Interviewer: What surface of the target does the binder cover?

Designer: A largely helical face of a DUF2935 domain-containing protein from Bacillota, where aromatic and aliphatic patches lie among charged side chains. The binder is a three-helix minibinder of 78 residues.

Interviewer: The target sequence is: MQFYYGEQMPLRILDEGEFWKHQEAEHTEVIRALVPNLEQRFVQALQEWEQELSRTQATFVQYIETAVRGGAYLQPAFYEQVLELVQFALQESEQFIMLLNQLGTESEALKHNPTAITVLNHIRRESEYFIGIARALLYSQ

The starting binder is: RRDRLRDRLRDLLGDADGDLASLKRGYTTARRLFYAFLRDITSSSSSSSSSSSDRGMALVVLFIRVLDLFIMLLQERQ

Backbone model:
């Protein structure tokens, strides 16, 4: 896939960030629904992550609203702000994967649920996809 | 509506008719069906029969395979 570079790049990455942060927030709910006997420390961690991921999604929405207003996406200062948001969102997704890995190795409830393991592995691949997009933008050649 | 903002964004990007937009729409549809299904089977699992639970789990695996296919297709376009 080719990314559009230049003046439209802020719009592209904002659209992707909003979309995938929404997916990551929903993943916290999916795990809790699939594993009803999940240990309380992991239930609480997933609830806290849902709030953090939802706030990041909302930030992407706010940036999209600003971007489409009167050509604001053309401003170099706005582009710098977008890159900072993407850097934060990238690190957030990397930390979320660490939680997913911790669930897969430490949760007795999850380890004994083959369907939950299958879903967890899929969820990780989705976060990895967003990380790939963000890294391509931030470290592009 | 809420979709107005996203439609305006997509118009500015020129992605409205692109294969990427179609893949993301298909993925979103499949994902929503999966989450609705998952909620249904977890809400009724406390009173479900063993054979009904087995069918539910088989369908979860099928949904995951479909969702993984969409991710693979998105990665190939990246």
């Amino acid at each position: 896939m080719q990314f559009y570079y230049g003046e439209q790049m802020p719009l592209r990455i904002l659209d992707e960030g909003e979309f995938w942060k929404h997916q990551e927030a929903e993943h916290t709910e999916v795990i809790r629904a699939l594993v009803p006997n999940l240990e309380q420390r992991f239930v609480q961690a997933l609830q806290e992550w849902e709030q953090e991921l939802s706030r990041t999604q909302a930030t992407f929405v706010q940036y999209i609203e600003t971007a489409v207003r009167g050509g604001a996406y053309l401003q170099p200062a706005f582009y710098e702000q977008v890159l900072e948001l993407v850097q934060f969102a990238l690190q957030e997704s990397e930390q979320f994967i660490m939680l997913l890995n911790q669930l897969g190795t430490e949760s007795e409830a999850l380890k004994h649920n083959p369907t939950a393991i299958t879903v967890l592995n899929h969820i990780r691949r989705e976060s990895e996809y967003f990380i790939g997009i963000a890294r391509a933008l931030l470290y592009s050649q | 509506r809420r979709d107005r903002l996203r439609d305006r964004l997509r118009d500015l990007l020129g992605d409205a008719d692109g294969d990427l937009a179609s893949l993301k729409r298909g993925y979103t549809t499949a994902r929503r069906l999966f989450y609705a299904f998952l909620r249904d089977i977890t809400s009724s699992s406390s009173s479900s029969s063993s054979s009904s639970s087995d069918r539910g789990m088989a369908l979860v695996v099928l949904f995951i395979r479909v969702l993984d296919l969409f991710i693979m297709l998105l990665q190939e376009r990246q």

How do we know what a binder mutation does?

Designer: Its effects are inferred by computation, so structures and outcomes alike are predicted, not measured. Each mutant is compared with the parent sequence, the best design so far.

Interviewer: True or false: the R77->H mutant binds less tightly than the parent sequence.

Designer: False; predicted binding is roughly equal. R77, in helix 3, only grazes target M1, and histidine makes no lasting contact, so there seems little to lose. R77 stays.

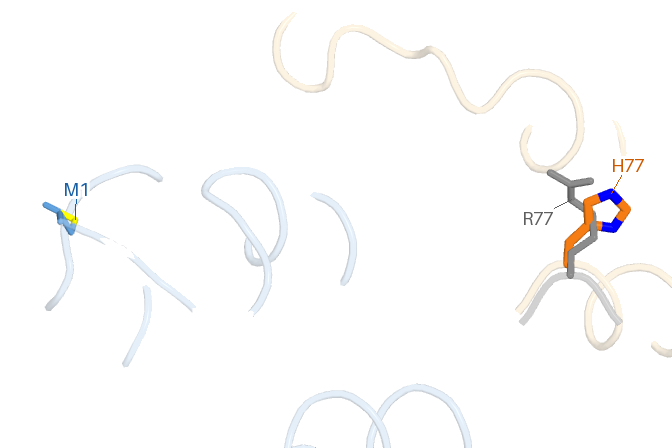
R77->H near target M1, with the old side chain gray, the new one orange and target residues blue. Only one of the repeated predictions is pictured each time, with dashes for its possible hydrogen bonds; the text counts only contacts that most of the models share.

Interviewer: How does E76->A affect the bound state?

Designer: Its modelled stability is essentially unaltered. This neighbouring glutamate also just brushes target M1, while alanine has no steady partner. The mutation is not kept.

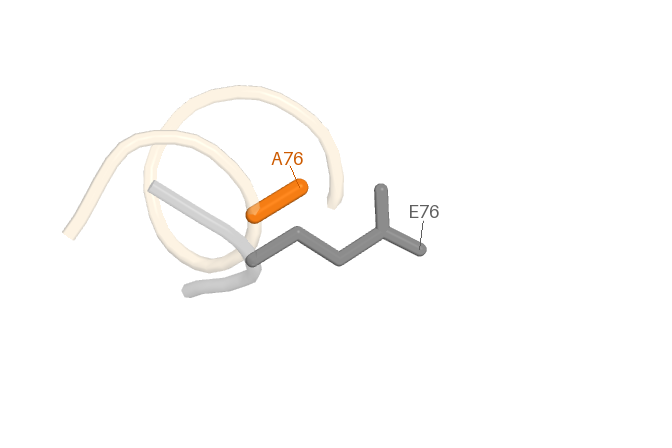
E76->A, with no target residue close enough to draw.

Interviewer: Is binding diminished in the R31->N/D68->Y mutant?

Designer: Yes, predicted binding is diminished. R31, in helix 2, hydrogen-bonds to target Q23 and H27 and forms salt bridges with target E26 and E126. D68, in helix 3, bonds to target H122 and R125. Removing both charges plausibly breaks these networks, but the mutant cannot be placed reliably, and neither mutation can be blamed alone. Both are dropped.

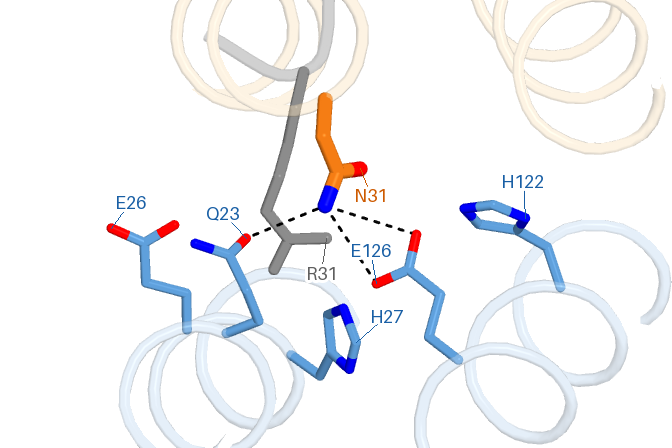
R31->N with target Q23, E26, H27, H122 and E126.

Interviewer: Is R8->F/E76->P bad news for binding?

Designer: Yes, the prediction is bad news, and the pair is discarded. R8, in helix 1, rests against target V68, but the mutant's pose is too uncertain to give new contacts. Since alanine is tolerated at binder position 76, proline may be disturbing helix 3, though phenylalanine could also contribute.

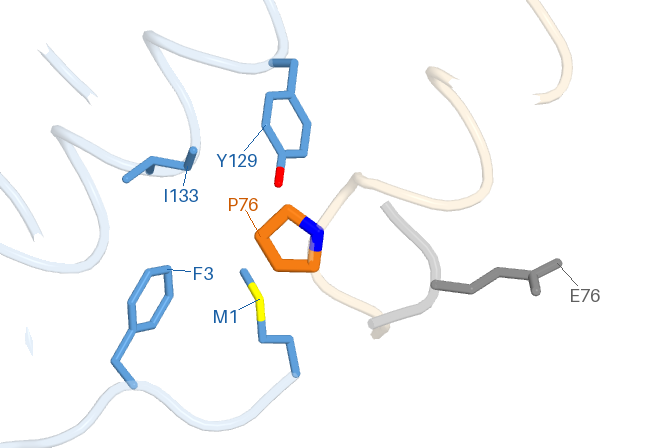
E76->P laid onto the parent's pose, with target M1, F3, Y129 and I133.

Interviewer: Your verdict on I71->P: help, hindrance or neither?

Designer: A predicted hindrance. I71, in helix 3, lies against target W20 and E126, whereas proline touches only target Y129. Losing that packing, along with a helical backbone hydrogen bond, probably outweighs the contacts gained elsewhere. The parent sequence stands.

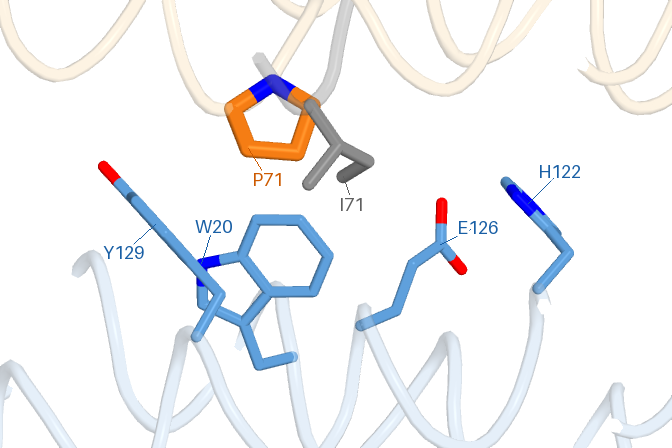
I71->P with target W20, H122, E126 and Y129.

Interviewer: True or false: R6->K/V60->E loosens binding.

Designer: True, as modelled. In helix 1, K6 keeps arginine's salt bridge to target E18 and adds one to target D15. In helix 3, E60 loses valine's contact with target T115, as does binder M57. A charge may suit that small packing site poorly, though this pair cannot establish it. Neither is kept.

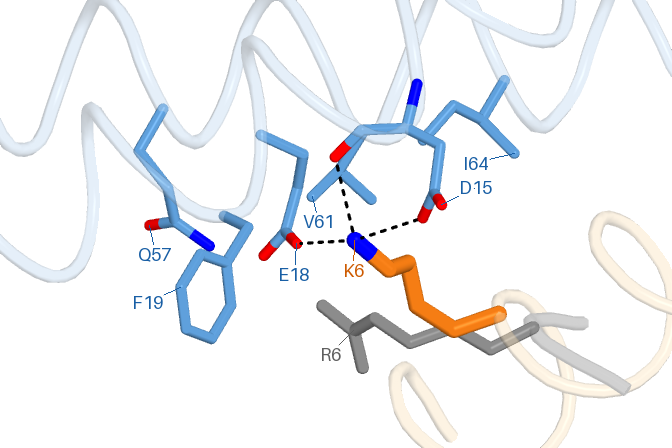
R6->K with target D15, E18 and their neighbours.

Interviewer: What does L74->M do to the bound state?

Designer: It is predicted to stabilise it, and M74 enters the parent sequence. Leucine, late in helix 3, touches target W20 and Y129; methionine here retains only the tryptophan. Meanwhile binder I71 gains target Y129, binder M57 reaches target P114, and binder Q78 hydrogen-bonds to target E16. The flexible, unbranched side chain may let the helix settle better.

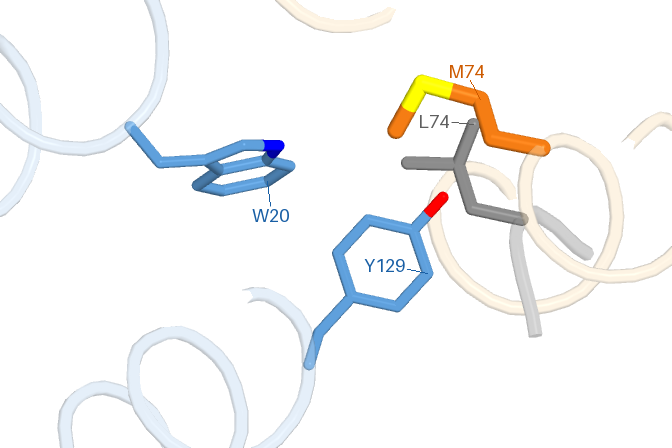
L74->M with target W20 and Y129.

Interviewer: Does M57->H diminish binding?

Designer: No, predicted binding is about level. M57, in helix 3, covers target P114, T115 and T118. Histidine keeps the first and hydrogen-bonds to the second, apparently an even trade. M57 remains.

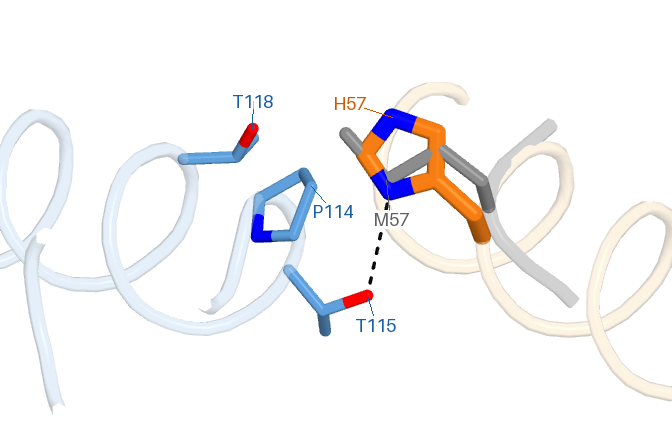
M57->H with target P114, T115 and T118.

Interviewer: Is R6->K alone bad news?

Designer: Neither good nor bad in the prediction. Arginine now pairs with target D15 and E18, and lysine, also positive, does likewise. That points to V60->E as the likelier culprit earlier, although the parent sequence has since changed. R6 stays.

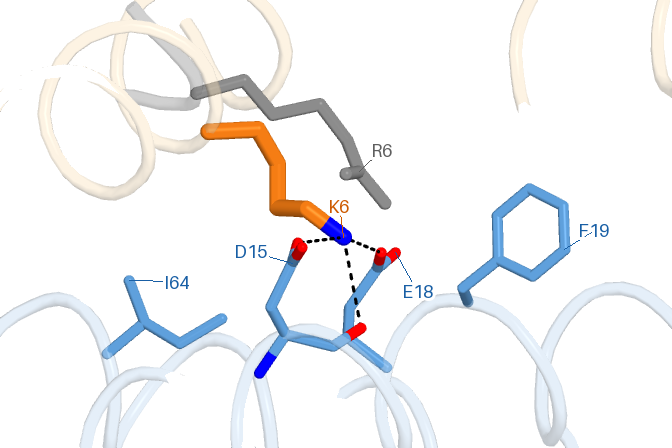
R6->K with target D15, E18, F19 and I64.

Interviewer: Is R8->L a help, a hindrance or neither?

Designer: Neither, for computed binding. Both side chains lean on target V68, suggesting that this contact needs only a stretch of hydrocarbon, which arginine also offers. Leucine is not adopted.

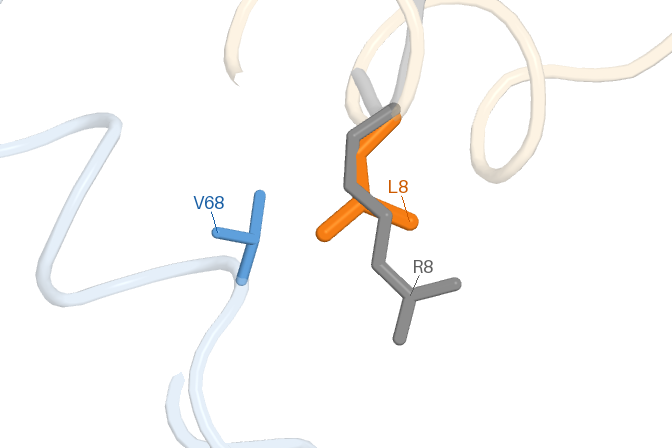
R8->L with target V68.

Interviewer: True or false: the Y27->F/I71->L mutant binds less tightly.

Designer: False; it is predicted to bind more tightly, and both mutations are carried forward. In helix 2, F27 gives up tyrosine's hydrogen bond to target E126 but still nestles against target F19, W20 and E126. L71 keeps isoleucine's contacts with target W20, E126 and Y129 and adds target R125. A better nonpolar fit around the tryptophan is plausible, but the credit cannot be divided.

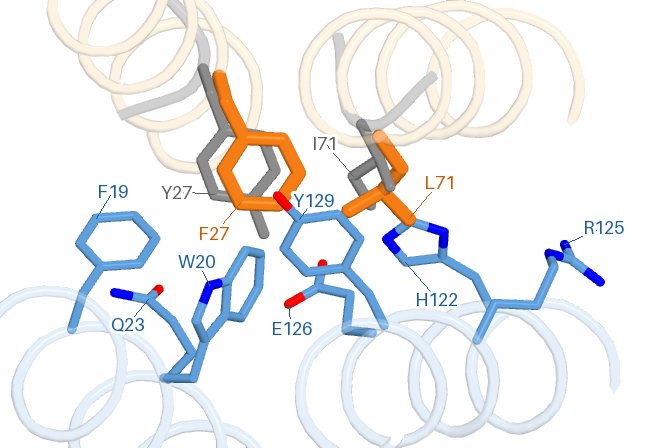
Y27->F/I71->L with target F19, W20, R125, E126 and Y129.

Interviewer: How would you characterise the impact of L71->Y on the bound state?

Designer: It is greatly destabilised in the model. Tyrosine touches only target Y129, losing target W20, R125 and E126. Binder D68 also stops packing against target R125. The rigid ring is probably too bulky for the space leucine fills. L71 stays.

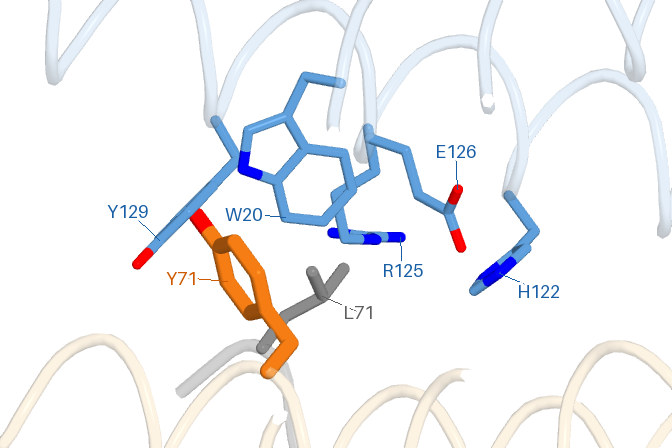
L71->Y with target W20, H122, R125, E126 and Y129.

Interviewer: Is binding diminished by R6->N?

Designer: No, it is expected to be about the same. Asparagine loses the salt bridges to target D15 and E18 and finds no stable replacement, so those bridges seem to add little, perhaps because water competes for the charges. The parent sequence is unchanged.

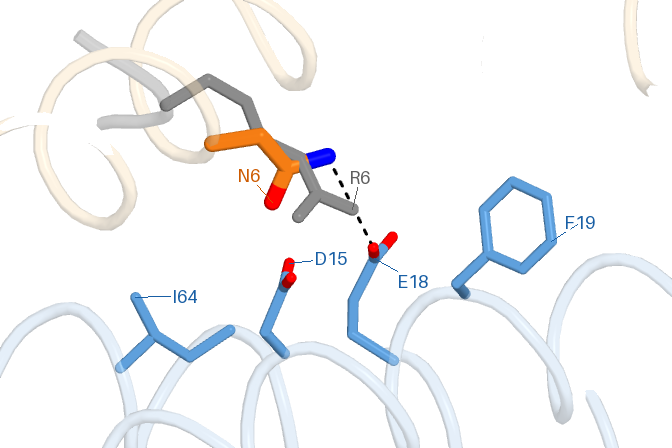
R6->N with target D15, E18, F19 and I64.

Interviewer: Is L9->A bad news?

Designer: No, predicted binding hardly moves. L9, in helix 1, contacts target L11, D15 and I64, while alanine reaches only the first. Binder L5 loses packing too, and the contacts don't explain why this costs so little. L9 is retained.

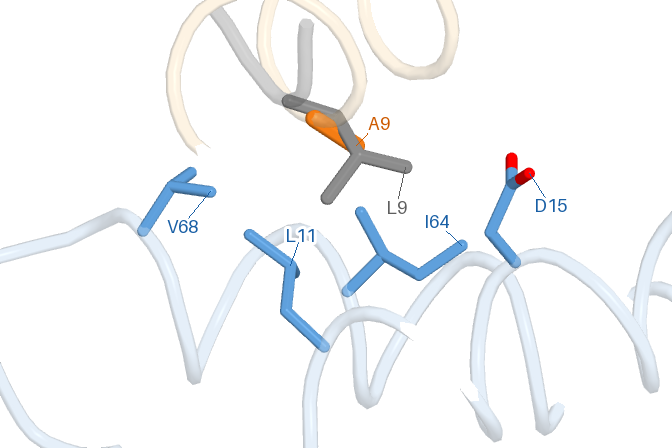
L9->A with target L11, D15, I64 and V68.

Interviewer: What is your verdict on D17->N?

Designer: Neither help nor hindrance, as computed. D17 forms a salt bridge with target R12, which neutral asparagine merely skims. Coming from a loop, that bridge may be too mobile to matter much. D17 stays.

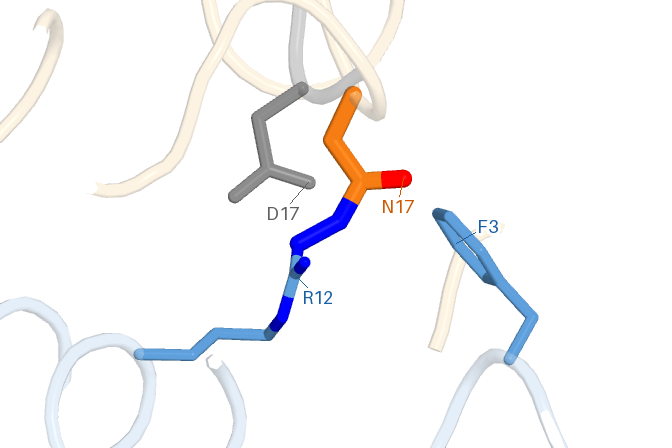
D17->N with target F3 and R12.

Interviewer: True or false: R31->K weakens binding.

Designer: False; predicted binding is tighter, and K31 joins the parent sequence. Lysine preserves hydrogen bonds to target Q23 and H27 and the salt bridge to target E126, while giving up arginine's links to target E26 and the target Q23 backbone. A smaller positive group may fit this polar site more comfortably, though the contacts alone don't explain the gain.

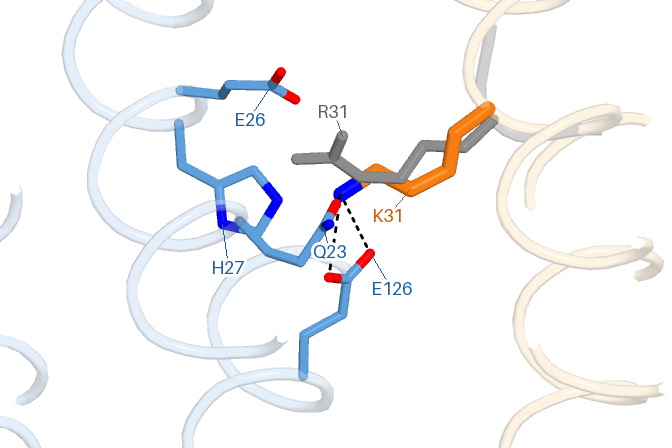
R31->K with target Q23, E26, H27 and E126.

Interviewer: How does Y35->H/R77->H affect the bound state?

Designer: Its predicted stability is much the same. In helix 2, H35 exchanges tyrosine's packing against target V30 for a hydrogen bond and packing with target E26, perhaps a balanced swap. H77 loses only a glancing contact with target R12. Neither is kept.

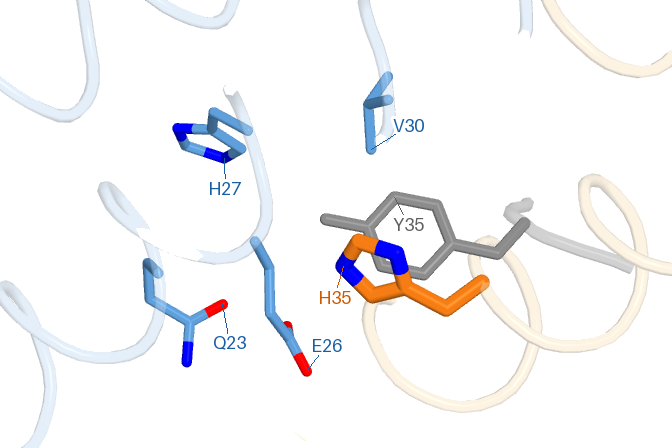
Y35->H with target Q23, E26, H27 and V30.

Interviewer: Which design comes out best overall?

Designer: The one carrying Y27->F/R31->K/I71->L/L74->M, with a confidently modelled interface and far better predicted binding than the start. Its sequence is: RRDRLRDRLRDLLGDADGDLASLKRGFTTAKRLFYAFLRDITSSSSSSSSSSSDRGMALVVLFIRVLDLFLMLMQERQ

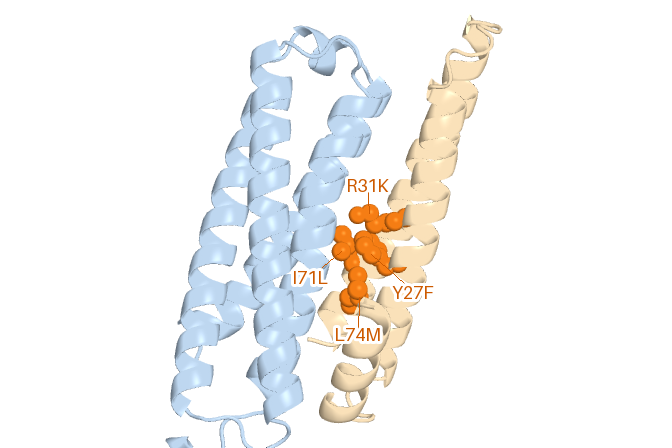
The final complex, with the target pale blue, the binder pale orange and side chains that differ from the start as orange spheres.

Interviewer: What does this target want from a binder?

Designer: The predictions favor well-fitted nonpolar side chains around target F19, W20 and Y129: binder F27 and L71, tested together, and flexible M74. Beside them, they favor lysine at binder position 31, facing target Q23, H27 and E126. Binder D68 pairs with target R125, and binder M57, V60 and I64 cover the target helix from P114 to H122, though their separate contributions are less certain. Binder positions 6, 8, 9, 17, 57, 76 and 77 tolerate the single mutations tried, so a visible contact need not be an important one.

The predictions argue against proline and especially tyrosine at binder position 71. With less certainty, because the mutations come in pairs, they also disfavor proline at 76, glutamate at 60, and removing the charges at 31 and 68 together.